The target is a methyltransferase type 11 domain-containing protein.

Target sequence: MSALVPSLMDQEFIRMIRGNINAFLRQAAVTYGSGAARLLDIAPQVHEGARAFFPAEVAVETLDIDPHSGCTYIGDICDQNTSIPDDSFDLVVCTEVLEHTLHPFNAVAEMRRMLKPGGMLLLSVPFNFRIHGPLPDCWRFTEHGLRALLSEFEVVELNALETEDRPLMPIQYTVVARKI

Starting minibinder: MELTPAQQRFQARLRAALERYAEENGVEITDTEANAAFMQALGQDIDDFSDEELDELVERVMRSFKQYVEYFRR

This is the structural model for those sequences.
């Protein structure tokens, strides 16, 4: 294996994506955090995940497919995780996960099942961004794909992180969606 | 433009781990797959990681990589 250095554009885009996720979760915590009792963070990739952004009063639980992750629940978000009852969480965080799933419609249905009525899904996915791990990296969802996935939700907010030189080629989408 | 010192140390650790895995299991790893594994770690800022934290990150990345190989390579 030769050393393959990410391009300048890839390095800039990953920094922008990280910053946008931080801004997204910080704002979501301000807007939705004070009224929430339970949050499920799906496959957290960063040090503390969603815990870092939400008030201490919010119980932050985690789910990951990796049995060595130390998460609250071990499971595939694409399956029915029967240890988690229907209508359990006020908030579900799913940042940079759906592109790595084999069955994204099943994953969205499972997150909807686990949310309380009126609960909020806080979601992000890349679009104009290179293939990256954890492999496999299966999907790039446009705004239209996200709305199709979220047809059983009310989409409260959908934002595109664009670069100035590439309209209609956002590097990331963030979405706030309410379970109806 | 250039990798930070911590990113360079991580890349060297990851390359060694991937090469060891490939040799021990008779698996070829493409440059694209190796780069995707490296990009996984760049999803967080590692500049202040200790060597122990870098090793833990390599282990996490290698666990997901091994699962990917098993699923697609059998």

All structures and binding outcomes here are computer predictions, not measurements.

## Trial 1

The binder takes lysine in place of Glu19 and Glu53, alanine in place of Arg63 and valine in place of Phe72. The old residues respectively touch the target's Met1, graze His47, form a salt bridge with Asp66 and rest on Pro136. Is predicted binding increased, decreased or unchanged?

Decreased, so the starting sequence remains the working design. Valine still reaches Pro136, but neither lysine holds a contact and alanine cannot form the salt bridge, a plausible part of the cost.

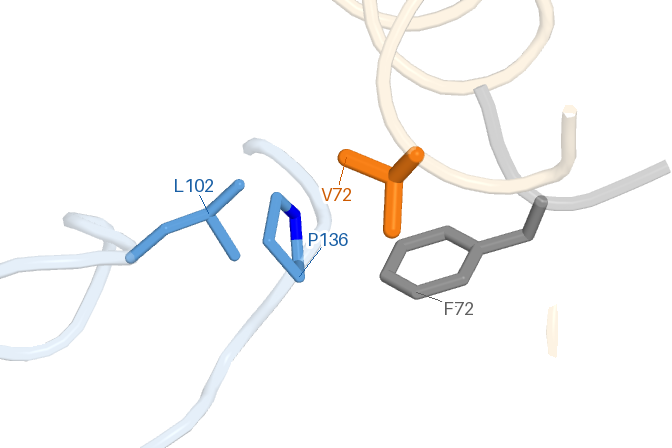
Valine in place of Phe72 near the target's Leu102 and Pro136, with old side chains gray, new ones orange and target residues blue. Each close-up shows one of several predicted models, with close polar atoms joined by dashes; some don't hold up in repeat predictions, and the text doesn't count them.

## Trial 2

This trial puts glycine in place of Arg15, phenylalanine in place of Leu18, glutamate in place of Ser64 and alanine in place of Phe65. Leu18 leans on the target's Met1, while the others only brush Met1, Pro134 or Leu135. Is the target predicted to be bound less tightly?

Yes, far less tightly. Glu64 meets the target's Pro134, but Phe18 and Ala65 make no lasting contact. Glycine in a helix and the loss of a large aromatic side chain may also loosen the binder's fold.

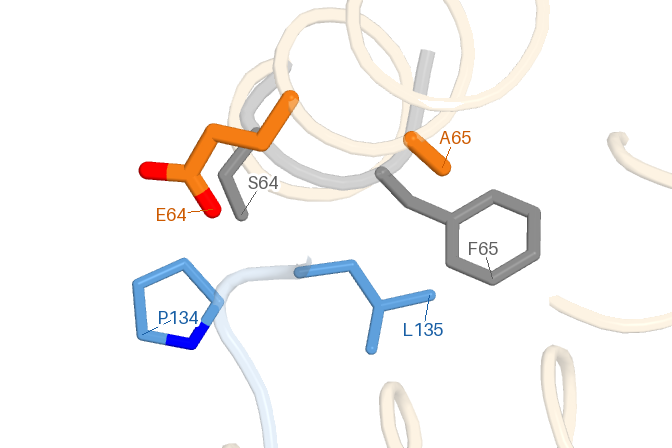
Glutamate in place of Ser64 and alanine in place of Phe65, near the target's Pro134 and Leu135.

## Trial 3

Phenylalanine goes in place of Leu18, isoleucine in place of Arg60, glutamate in place of Arg63 and tryptophan in place of Phe72. The arginines bond to the target's Gln45 backbone and Asp66, while Leu18 touches Met1 and Phe72 touches Pro136. Do these swaps reduce predicted affinity?

Yes, they reduce it. Phe18 keeps its contact and tryptophan adds the target's Leu102, but both arginine bonds vanish. Glu63 also sets a negative charge near the target's Asp66, which is probably unfavorable.

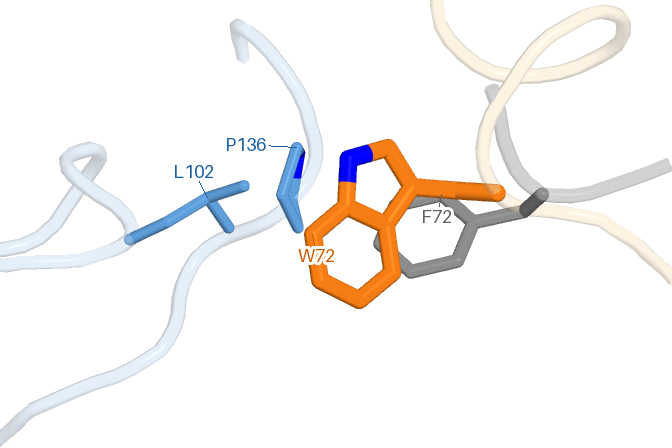
Tryptophan in place of Phe72, with the target's Leu102 and Pro136.

## Trial 4

The swaps are glutamate in place of Asp31, proline in place of Ala36, tyrosine in place of Phe49 and glutamine in place of Glu53. Asp31 hydrogen-bonds to the target's Ser2, Ala36 shares a backbone bond with Gly133, Phe49 rests on His47 and Glu53 skims it. Is this expected to enhance or reduce affinity?

It is expected to reduce it. The target's Ser2 and His47 lose those partners. Proline keeps the Gly133 bond and adds Ile131, though it may strain the binder's second helix.

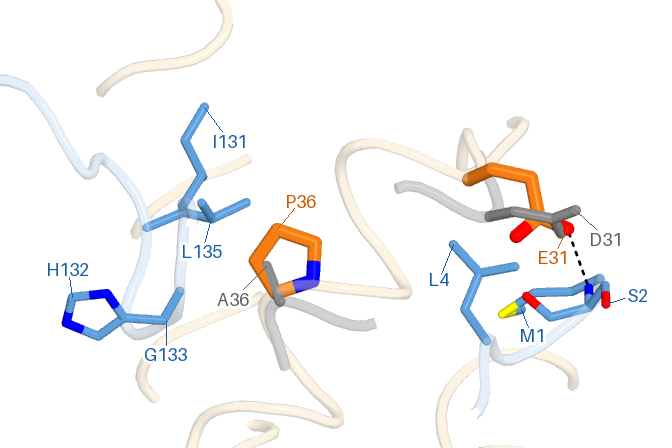
Proline in place of Ala36 and glutamate in place of Asp31, near the target's Ser2, His132 and Gly133.

## Trial 5

Gln67, in the binder's third helix, lies just within reach of the target's Ile65. Does arginine in place of Gln67 enhance predicted binding?

Yes, and this becomes the working design. Arginine settles against Ile65, probably helped by its longer side chain. Its charge may also suit the target's neighboring Asp66, although no salt bridge appears.

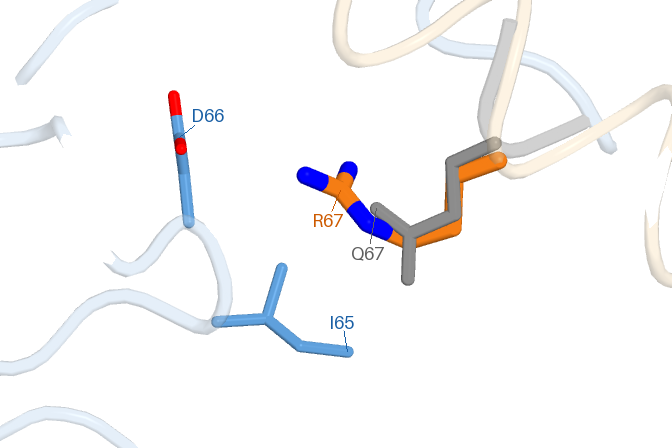
Arginine in place of Gln67, beside the target's Ile65 and Asp66.

## Trial 6

The binder takes phenylalanine in place of Glu19 and Asp31, tryptophan in place of Gln40 and leucine in place of Tyr68. Glu19 touches the target's Met1, Asp31 bonds to Ser2, and the other two cover the Gly133 to Pro136 loop. Does predicted binding rise, fall or hold?

It falls. Trp40 and Leu68 keep their loop contacts, but the phenylalanines hardly engage the target. A looser hold on its N-terminus may be responsible.

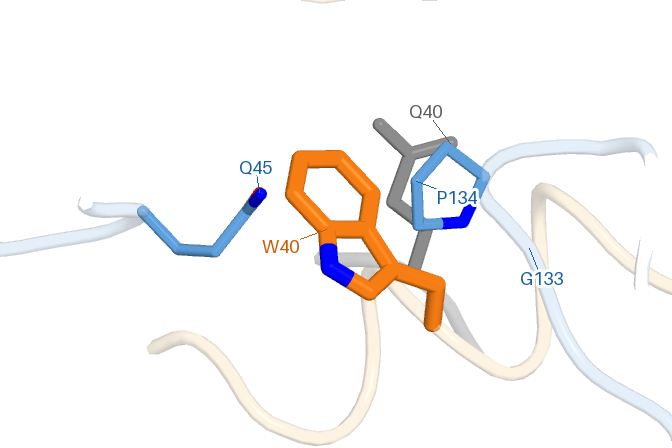
Tryptophan in place of Gln40, near the target's Gln45, Gly133 and Pro134.

## Trial 7

Glutamine goes in place of Glu33, valine in place of Ala36 and Gln40, and glutamate in place of Arg63. The first three line the target's His132 to Leu135 loop, and Arg63 pairs with Asp66. Is the target expected to be held less tightly?

Yes, much less. No reliable bound arrangement emerges, so contacts cannot explain the result. Branched valines might crowd the loop, and Glu63 might repel the target's Asp66.

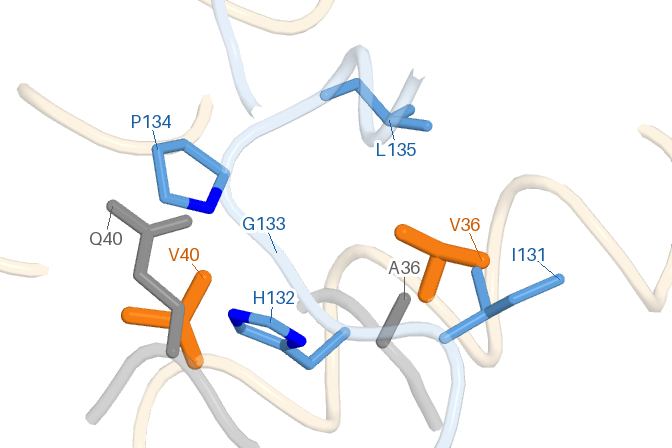
Valine in place of Ala36 and Gln40, along the target's Ile131 to Leu135 loop.

## Trial 8

This trial puts glutamate in place of Asp31, aspartate in place of Asn35, valine in place of Gln44 and tyrosine in place of Arg67. Asp31 and Asn35 bond to the target's Ser2 and Arg130, Gln44 grazes Arg18, Gln45 and Val46, and Arg67 touches Ile65. Does computed affinity drop?

Yes, it drops, even though Asp35 forms a salt bridge with the target's Arg130 and Tyr67 stays on Ile65. The Ser2 bonds disappear, and the binder's Leu18 and Glu19 leave the target's Met1, but no single swap can be blamed.

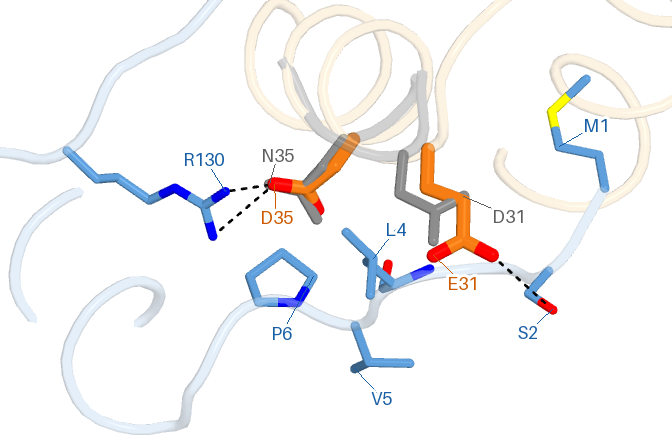
Aspartate in place of Asn35 and glutamate in place of Asp31, near the target's Ser2, Leu4 and Arg130.

## Trial 9

The swaps are valine in place of Ile29, aspartate in place of Glu33, tyrosine in place of Asn35 and methionine in place of Leu42. In order, the old residues skim the target's Met1, rest on Leu135, bond to Arg130 and bond through the backbone to Arg18. Are the swaps expected to be affinity-enhancing or affinity-reducing?

Neither, so they are not kept. Tyr35 spreads over the target's Leu4, Pro6 and Arg130 and bonds to Asp10. Val29 meets Met1 and Met42 keeps the backbone bond, while Asp33 withdraws from Leu135. Gains and losses may cancel.

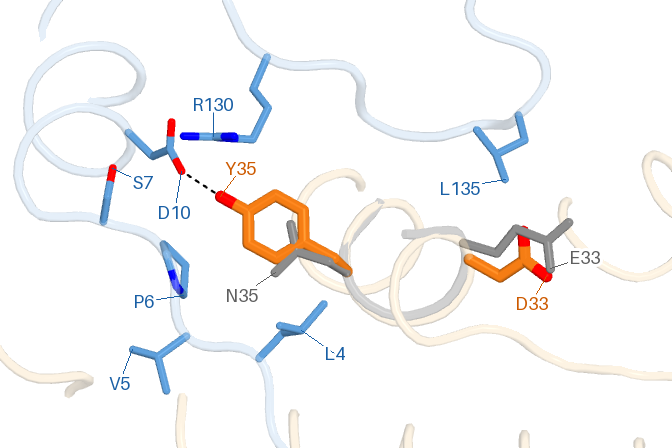
Tyrosine in place of Asn35 and aspartate in place of Glu33, near the target's Asp10, Arg130 and Leu135.

## Trial 10

The binder takes glycine in place of Glu2, glutamate in place of Gln7, methionine in place of Gly43 and threonine in place of Gln44. Gln7 has no stable partner, and the rest only brush the target, around Gln11, Ile14, Arg18 and Gln45. Does this variant enhance modelled binding?

Yes, and all four swaps join the working design. The target's Arg15 gains a salt bridge from Glu7 and a backbone bond from Gly2. Met43 reaches the target's Glu96, while Thr44 stays peripheral and Arg67 leaves Ile65. Putting idle positions to use probably explains the gain.

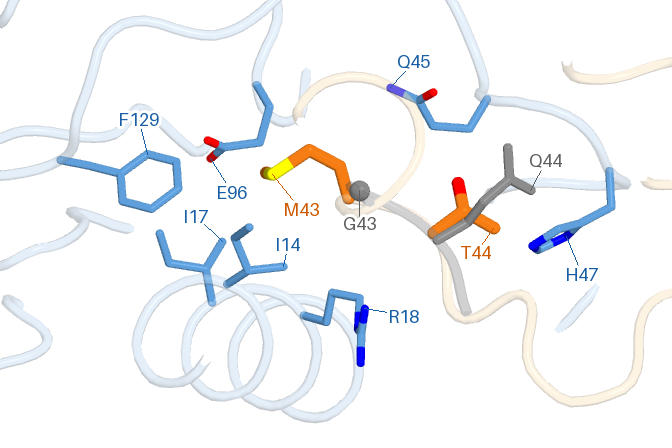
Methionine in place of Gly43 and threonine in place of Gln44, near the target's Ile14, Arg18 and Glu96.

## Trial 11

Glu56, in the binder's third helix, has no lasting contact with the target. With alanine in place of Glu56, is predicted binding increased, decreased or unchanged?

Essentially unchanged, and the working design stands. Alanine makes no lasting contact either, so this position seems to lie outside the interface.

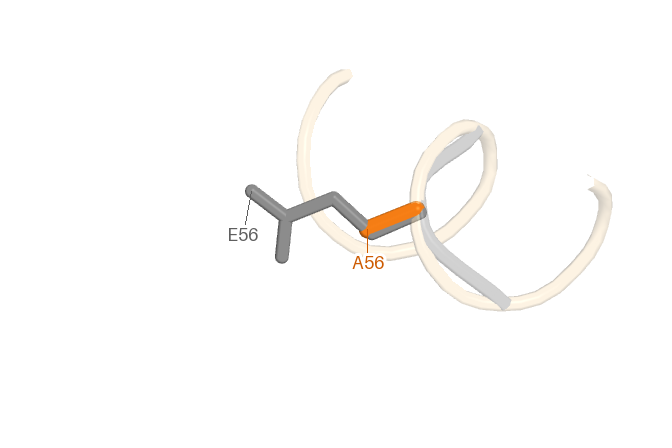
Alanine in place of Glu56, with no target residue close enough to draw.

## Trial 12

Glutamine goes in place of Arg15, glutamate in place of Thr32, glycine in place of Ala34 and alanine in place of Glu56. The binder's Arg15 bonds to the target's Met1 backbone and touches Leu4, Ala34 touches Met1, and the others lack partners. Is the target predicted to be bound less tightly?

No, more tightly, making this the working design. Gln15 bonds to the backbone of the target's Ser2 and Leu4 and lies against Ala3, while Glu32 and Gly34 make only glancing contact. An amide can both donate and accept hydrogen bonds, which may suit exposed backbone. Ala56 changed little alone, so the gain probably lies among the other three.

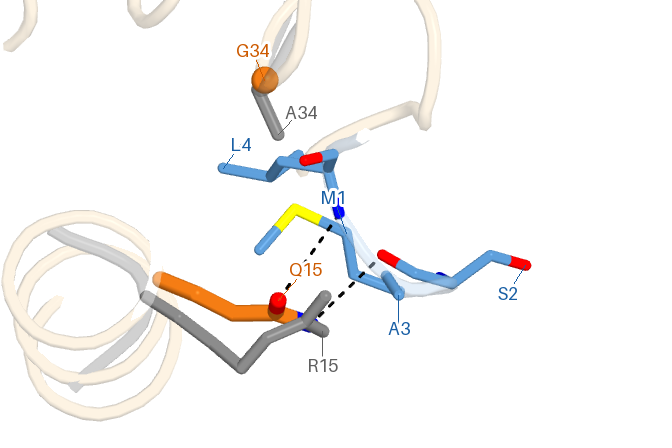
Glutamine in place of Arg15 and glycine in place of Ala34, beside the target's Met1 to Leu4.

## Trial 13

The binder's Asn35 now touches the target's Leu4 and bonds to the Val5 backbone. Does isoleucine in place of Asn35 reduce predicted affinity?

No, it leaves it about as is, and the swap is dropped. Isoleucine nestles against the target's Leu4, Val5, Pro6 and Arg130. That packing may offset the lost hydrogen bond and the first helix's reduced contact with the target's N-terminus.

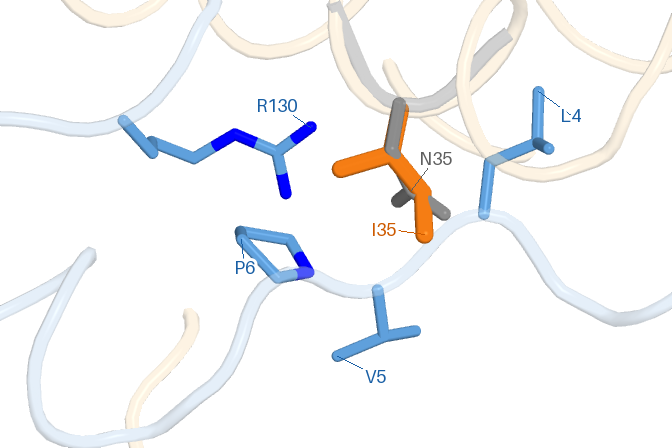
Isoleucine in place of Asn35, among the target's Leu4, Val5, Pro6 and Arg130.

## Trial 14

The swaps are lysine in place of Glu7 and Arg63, arginine in place of Glu33 and valine in place of Phe49. Glu7 and Arg63 pair with the target's Arg15 and Asp66, Glu33 touches Leu135 and Phe49 touches His47. Is affinity expected to be enhanced or reduced?

Greatly reduced. Lys63 keeps the salt bridge and Arg33 stays on Leu135, but Val49 loses His47. Lys7 probably repels the target's Arg15, and the binder's Gly2 and Leu3 also lose their backbone bonds to that helix.

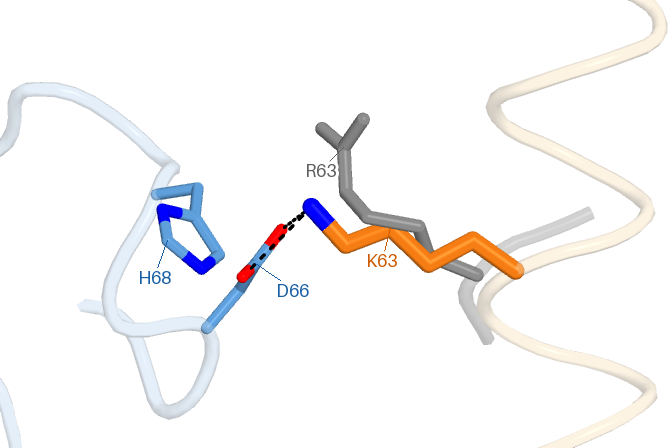
Lysine in place of Arg63, with the target's Asp66 and His68.

## Trial 15

The binder takes methionine in place of Leu18, glutamate in place of Asp31 and Phe72, and aspartate in place of Glu53. Leu18 touches the target's Met1, Asp31 bonds to Ser2, Phe72 covers Leu102 and Pro136, and Glu53 grazes His47. Does this variant enhance predicted binding?

No, it is about the same, and the swaps are not kept. Met18 holds the target's Met1 and Glu72 holds Pro136, while the Ser2 bonds and the Leu102 and His47 contacts go. Those interactions therefore look dispensable here.

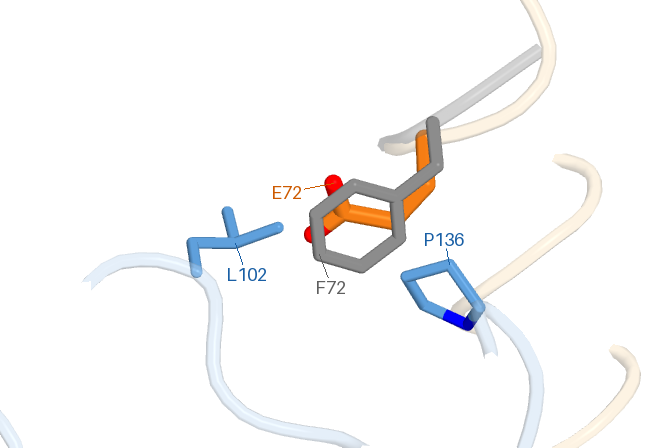
Glutamate in place of Phe72, near the target's Leu102 and Pro136.

## What the target wants

The best design combines the swaps of trials 5, 10 and 12. It has a confidently modelled interface and is predicted to bind far better than the start.

Final sequence: MGLTPAEQRFQARLQAALERYAEENGVEITDEEGNAAFMQALMTDIDDFSDEELDALVERVMRSFKRYVEYFRR

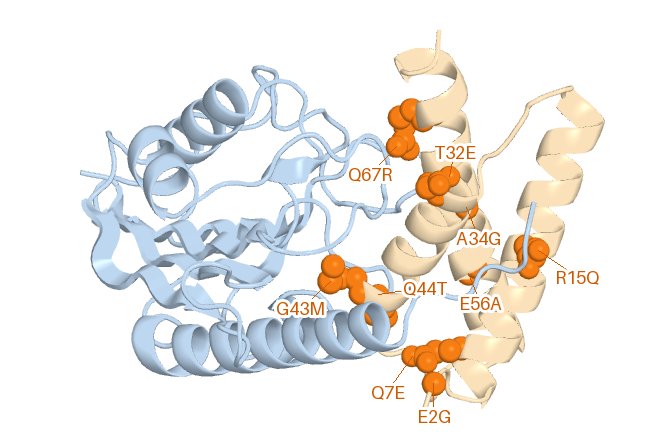
The final complex, with the target pale blue, the binder pale orange and side chains that differ from the start as orange spheres.

The predictions favor a binder that grips the target's N-terminal region and its Phe129 to Pro136 loop together. Glutamine at binder position 15 suits the target's N-terminal backbone, and an acid at 7 complements the target's Arg15. In the binder's second helix, small Ala36 and polar Gln40 sit against the loop, while Phe38, Met39, Leu42 and Met43 supply hydrophobic packing. Farther along, the favored design keeps Phe49 on the target's His47, Arg60 and Arg63 opposite Asp64 and Asp66, and Tyr68 on Leu135 and Pro136. Arginine at 67 is the one swap predicted to help on its own.

Binder positions 35 and 56 tolerate the swaps tried singly, and 31 and 72 seem flexible too. The predictions discourage lysine at 7, glycine at 15, proline or valine at 36, and alanine or glutamate at 63, though each was tried only alongside other swaps.